Nanobody substitutions against a hemerythrin-like protein

The target was a hemerythrin-like domain-containing protein from an Ignavibacteriales bacterium. The site was a short loop and the helices flanking it.

Target sequence: MTFIEITESEILNINTIDTQHIKIVELLNKLHDQLGAKFEEESKRLLIELKDTLREHFDTEEDLMKEHKYVNYFSHKLEHDRFFNKVKSYITEVDRGKIKLDLEFLKSAKRWFFNHFTLNDKKCAEFLLSKGVTH

Starting nanobody (VHH, 118 residues): QVQLQESGGGLVQPGGSLRLSCIASGRTSSIFSMGWFRQVPGKERTFVSGIKWEDGKTYYVNSVKGRFTISRDRAKNTVYLQMNSLKPEDTAVYYCAAKLRGSRATYWGQGTQVTVSS

Folding the sequences together gives this model.
């Protein structure tokens, strides 16, 4: 069973953003399966790749929002910053051995992803499409 | 500690099948989980499939679901990977991996080459 499935309702029709969303979901799915099989040490590299992919993705959206003067830029960026800092802190604590890389983090990331998509990304994408942004 | 020996790799055409085997020896009574990873030159090893030793629960990366089947024979301390509908992107060195109770270390075999090419 796939941990996260992207359907038509999660496609925003902005090519770069959709590609980045798909990659984030793929990394979460790989982490979920590998952690289920108990290969936790081998999963730390995937967690770093997830962090780097999130940074790239958030930067892409934020740059587009700034370029086109999106009115909700600040609140949207604040959601990105809060989650990204959570991911960074989690990686630091896992690297220090203070906490274990576990499935609860992945469930939290999944919830954040869909909530952020529904509440923020859809509106942002509608705005960007109205400005002719499709890439 | 355990020693892992893979076998069953080879050259096949797209759409073909291979069956990998991995025999564990040494402190096998402590085996908690076993699995398969694969590595393309210049890239890190990546998870393919795993199986929990006691209850037999299985895990697969999405790209192989429906095509690959992991199984184990506890009496022979052996894990298998049946690989069907092989694609060129499945070409890699396949490594057997084991996790033992009470150890953070992962034990690895020496690898077996799988090449899918016309």

Nothing was measured at the bench; all structures and outcomes were computed. Numbering runs sequentially along each chain, not by an antibody scheme.

In the starting model, binder Phe37, Phe47, Ala97, Lys99 and Thr106 surrounded target Phe39. Binder Ser33 and Tyr59 hydrogen-bonded to the loop's backbone, and Arg104 paired with target Glu41. Each candidate was made from, and compared with, the best design so far, called the template.

1. Ser33 to Leu in CDR1, with Ala97 to Ile in CDR3, was predicted to be severely damaging. The serine had hydrogen-bonded to the backbone of target Ala37, and the alanine had rested against target Phe39. No reliable pose emerged. Losing the hydroxyl or crowding the loop could each have been responsible.

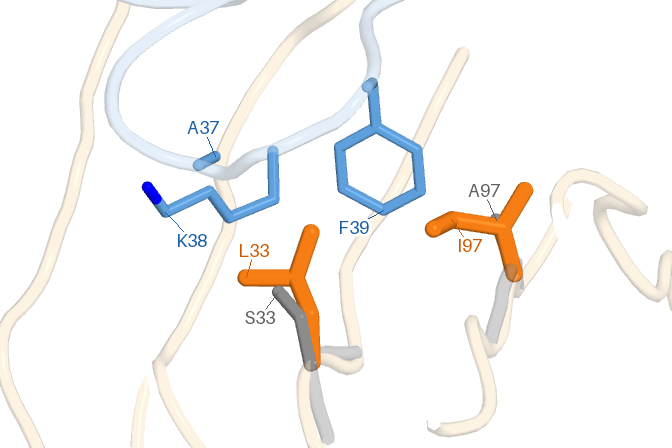
Ser33 to Leu and Ala97 to Ile, overlaid on the template's pose near target Ala37, Lys38 and Phe39, with old side chains gray, new ones orange and target residues blue. Only one of the repeated predictions is pictured each time, with dashes for its possible hydrogen bonds; the text goes by what most predictions agree on, which may be fewer bonds.

2. With Phe32 to Leu in CDR1 and Lys52 to Tyr in CDR2, predicted affinity fell sharply. Phe32 had lain against target Lys38, while Lys52 had grazed target Gly36 and Lys38. The candidate could not be placed with confidence, and those modest contacts did not explain so large a loss.

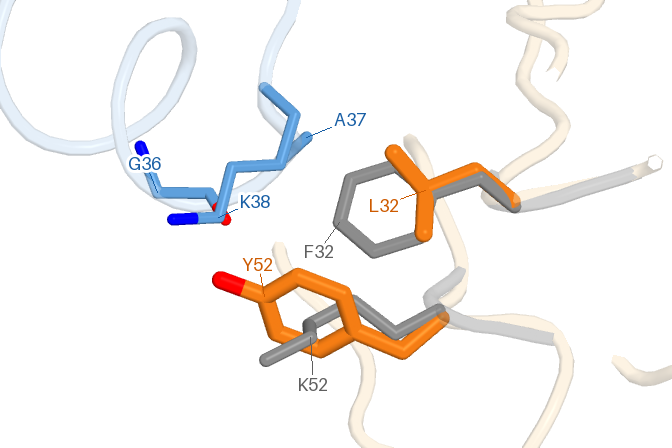
Lys52 to Tyr and Phe32 to Leu, overlaid on the template's pose near target Gly36, Ala37 and Lys38.

3. Tyr59 to Asn in CDR2 and Arg104 to Lys in CDR3 were computed to be highly unfavorable together. The tyrosine had covered target Gly36 and Ala37, and the arginine had formed a salt bridge with target Glu41. Lysine kept the charge but offered less reach and fewer hydrogen-bond donors. Without a dependable pose, the cause remained open.

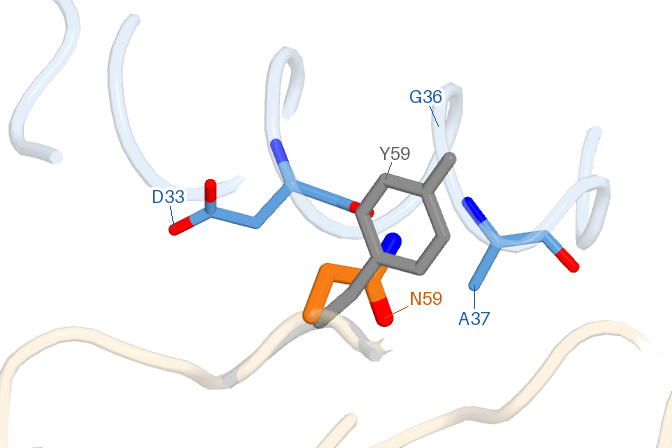
Tyr59 to Asn, overlaid on the template's pose near target Asp33, Gly36 and Ala37.

4. Gly35 to Trp in CDR1, with Lys99 to Phe in CDR3, was predicted to weaken binding. Both positions had bordered target Phe39. The nanobody now sat differently, with Trp35 against target Ile22 and Phe99 against target Ile11 and Asn13. Two added aromatic side chains may have left Phe39 too little room.

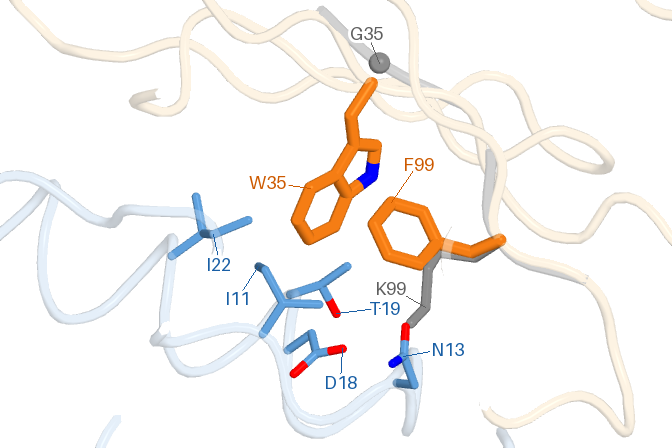
Lys99 to Phe and Gly35 to Trp near target Ile11, Asn13 and Ile22, with the template overlaid on the candidate's pose.

5. The candidate carrying Lys52 to Arg, Arg101 to Ile and Arg104 to Thr was expected to be a much weaker binder. Its placement was uncertain. Arg101, in CDR3, had made no lasting contact and Lys52 only glancing ones, so I suspected the loss of Arg104's salt bridge to target Glu41.

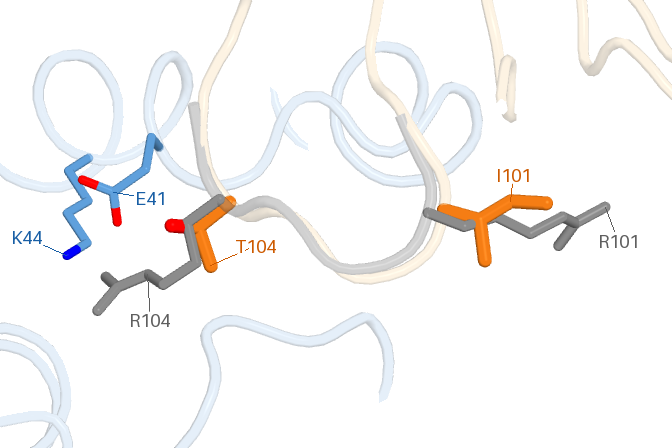
Arg104 to Thr and Arg101 to Ile, overlaid on the template's pose near target Glu41 and Lys44.

6. Tyr59 to Ser with Lys99 to Ser was predicted to be advantageous. Ser59 lost the hydrogen bond to target Gly36 and only brushed the loop, while Ser99 stayed against target Phe39. Binder Arg104 moved away from the like charge of target Lys44, gaining a salt bridge to Glu40 and a hydrogen bond to the Val94 backbone. The backbone of binder Asn62 also bonded to target Asp33. A smaller, neutral residue at 99 may have let CDR3 settle. This became the template.

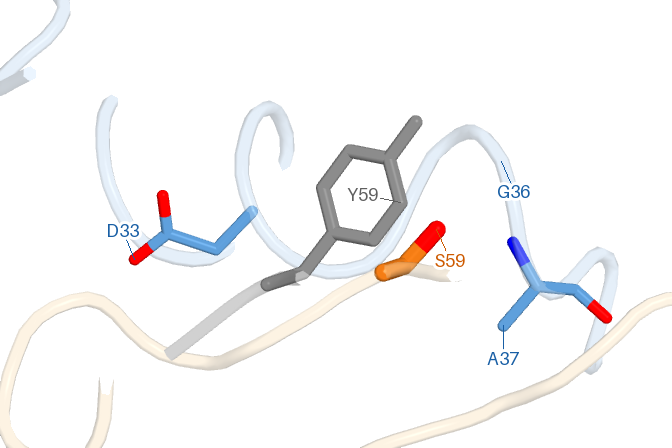
Tyr59 to Ser beside target Asp33, Gly36 and Ala37.

7. Ser99 to Ile and Arg104 to Pro were together predicted to weaken binding greatly. No trustworthy pose was found. Proline could not replace the arginine's bonds to target Glu40 and the backbones of Val94 and Asp95, and branched isoleucine may have fitted poorly where serine had met target Phe39.

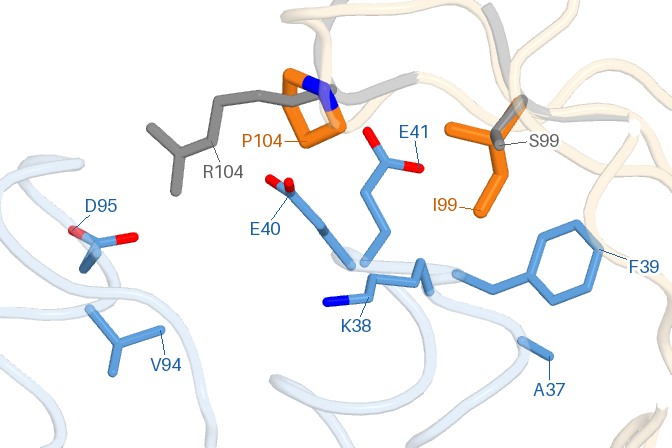
Arg104 to Pro and Ser99 to Ile, overlaid on the template's pose near target Phe39, Glu40, Val94 and Asp95.

8. Ser33 to Glu with Arg104 to Tyr was computed to be unfavorable. Glu33 lay against target Ala37 and Phe39, bonding to the backbone of Lys38 instead of Ala37. Tyr104 leaned on target Glu40, Glu41 and Lys44, but the salt bridge was gone, as was binder Asn62's hydrogen bond. The added packing apparently did not repay these losses.

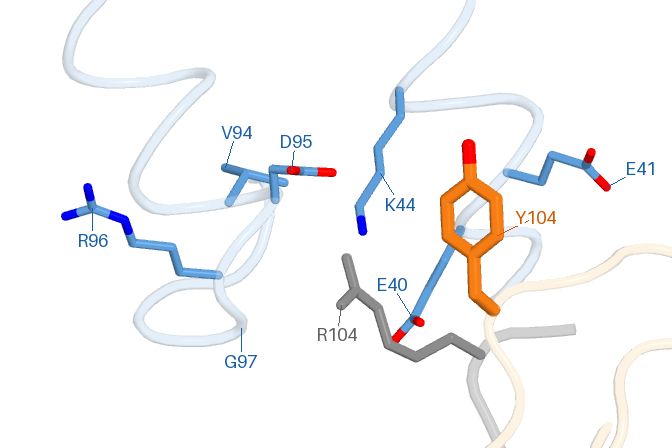
Arg104 to Tyr beside target Glu40, Glu41, Lys44 and Asp95.

9. After Met34 to Val in CDR1 and Arg104 to His, predicted affinity fell. Position 34 only skimmed target Phe39 either way. His104 hydrogen-bonded to target Glu40 but lost the salt bridge and the bonds to Val94 and Asp95, probably because histidine is shorter and mostly neutral.

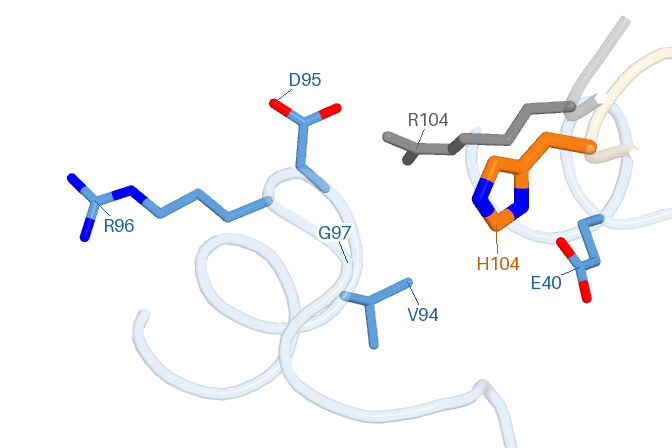
Arg104 to His beside target Glu40, Val94 and Asp95.

10. Gly50 to Asn in CDR2, with Ser99 to Arg and Ala105 to Val in CDR3, was predicted to be very damaging. The original small residues had sat by target Ala37, Phe39 and Glu41, respectively. Enlarging all three may have crowded the interface, though there was no reliable pose to show it.

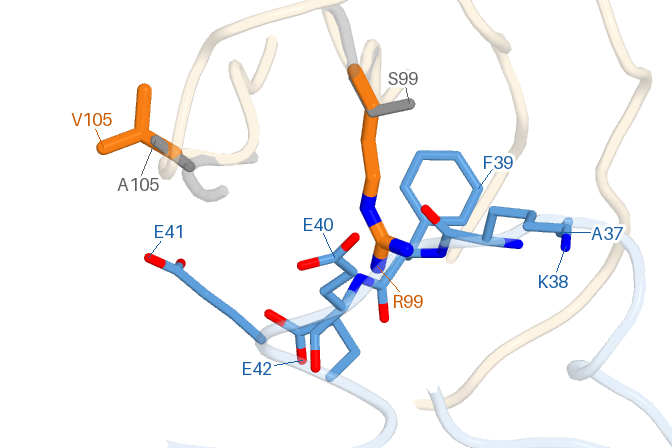
Ser99 to Arg and Ala105 to Val, overlaid on the template's pose near target Phe39, Glu40 and Glu41.

11. Ser59 to Glu with Arg104 to Tyr was expected to give a far weaker binder. The model could not settle on a pose. Arg104's salt bridge was removed again, and Glu59 would have brought negative charge near target Asp33, perhaps compounding the loss.

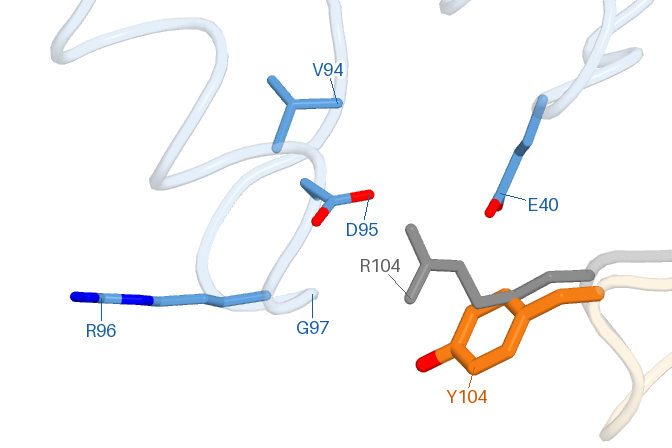
Arg104 to Tyr, overlaid on the template's pose near target Glu40, Val94 and Asp95.

12. Ser59 to Tyr with Ser99 to Gln was predicted to strengthen binding. The restored ring covered target Gly36 and Ala37, and Gln99 kept contact with target Phe39, although binder Arg104 lost its bond to target Val94 and again approached Lys44. This became the template. It differed from the start only by Lys99 to Gln, which isolated that substitution's benefit; a neutral amide may suit the Phe39 ring's surroundings better than a charge.

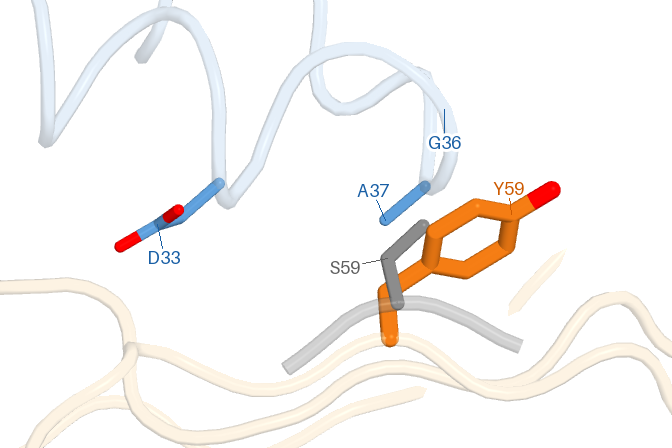
Ser59 to Tyr beside target Asp33, Gly36 and Ala37.

13. With Phe32 to Glu, Lys52 to Arg and Glu54 to Asp, predicted affinity rose. Arg52 hydrogen-bonded to the backbone of target Gly36, which lysine had only grazed, and lay against target Lys38 despite their like charges. Glu32 kept contact with Lys38, perhaps offsetting that repulsion, though it was itself near target Glu40. Position 54, in CDR2, made no steady contact before or after. All three substitutions entered the template, their separate contributions unresolved.

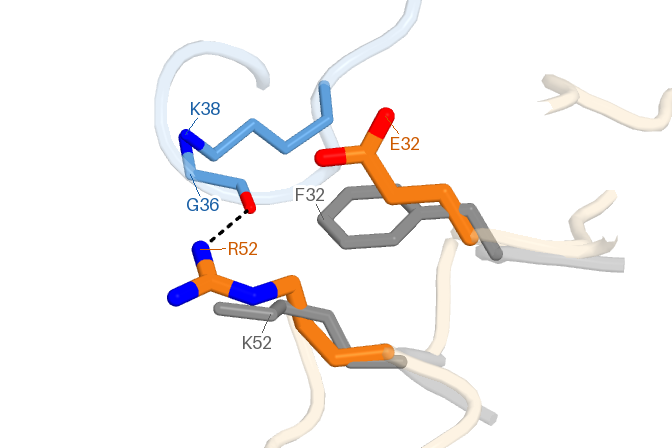
Lys52 to Arg and Phe32 to Glu beside target Gly36 and Lys38.

14. Glu32 to Asn, with Thr106 to Asp in CDR3, was computed to be unfavorable. Asn32 largely let go of target Lys38. Asp106 traded threonine's hydrogen bond to target Glu42 for bonds to the backbone from Glu40 to Glu42, and the binder's framework gained salt bridges. Placing a carboxylate against this acidic stretch may have cost more than the new bonds returned.

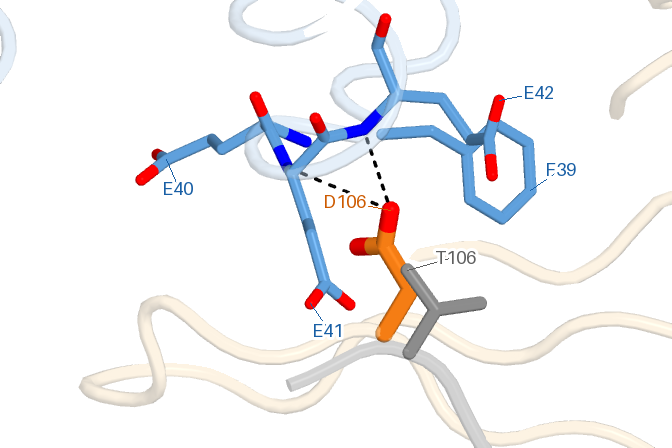
Thr106 to Asp beside target Phe39, Glu40, Glu41 and Glu42.

15. Met34 to Leu with Tyr59 to Asp was predicted to be severely damaging. The pose changed: Asp59 hydrogen-bonded to target Asn72 and Ser75, and position 34 brushed target Phe74 instead of Phe39. Replacing the ring over target Gly36 and Ala37 with an acid near Asp33 may have disfavored the original site.

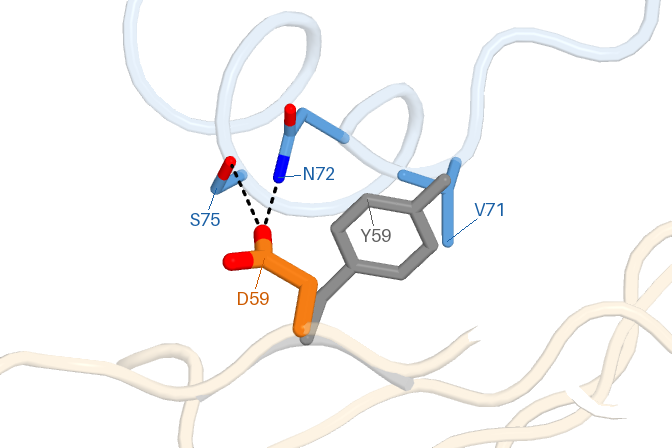
Tyr59 to Asp near target Val71, Asn72 and Ser75, with the template overlaid on the candidate's pose.

16. The candidate with Tyr59 to Phe and Ala97 to Val was expected to be a weaker binder. Phe59 still covered target Gly36 and Ala37, and Val97 still met target Phe39. Binder Thr106 lost its hydrogen bond to target Glu42, but Glu32 gained a salt bridge to target Lys38. The contacts gave no clear explanation.

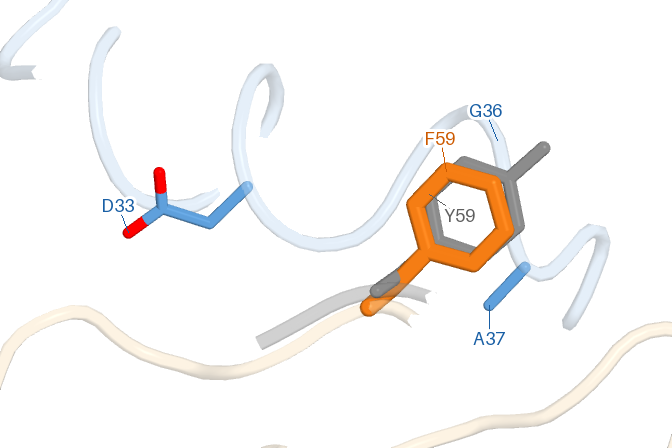
Tyr59 to Phe beside target Asp33, Gly36 and Ala37.

17. Glu32 to Asp with Ala105 to Val was predicted to be tolerated, leaving binding about unchanged. The shorter acid barely reached target Lys38, and position 105 remained marginal to target Glu41. Binder Thr106 exchanged its bond to target Glu42 for one from its own backbone to Glu41. The template was kept.

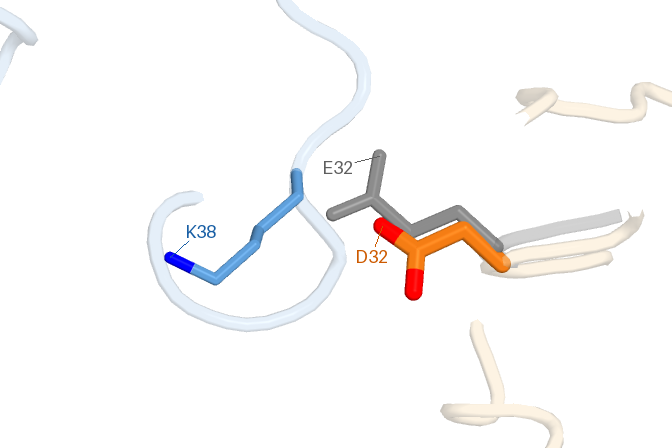
Glu32 to Asp beside target Lys38.

The best design was candidate 13, predicted to bind far more strongly than the start and modelled with a confident interface. It carried Phe32 to Glu, Lys52 to Arg, Glu54 to Asp and Lys99 to Gln.

Final sequence: QVQLQESGGGLVQPGGSLRLSCIASGRTSSIESMGWFRQVPGKERTFVSGIRWDDGKTYYVNSVKGRFTISRDRAKNTVYLQMNSLKPEDTAVYYCAAQLRGSRATYWGQGTQVTVSS

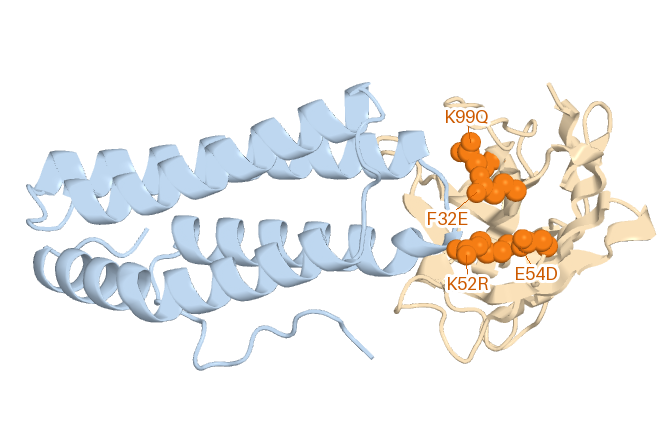
The final complex, with the target pale blue, the binder pale orange and side chains differing from the start as orange spheres.

The predictions favored an uncharged pocket around target Phe39, built from binder Phe37, Phe47, a small Ala97 and Gln99, which in the final model also bonded to the backbone of target Glu40. Along the loop, they favored hydrogen-bond donors at binder Ser33 and Arg52, a tyrosine at 59 over target Gly36 and Ala37, and an acid at 32 near target Lys38. Toward the target's acidic residues, they favored a neutral Thr106, which joined binder Trp108 at target Glu42, and a long, positive Arg104, finally paired with target Asp95. Every candidate replacing that arginine fared worse. The changes to avoid appeared to be losing Arg104, adding hydrophobic bulk at binder positions 33, 35, 97 or 99, and placing acids at 59 or 106, although each was tried only alongside other substitutions.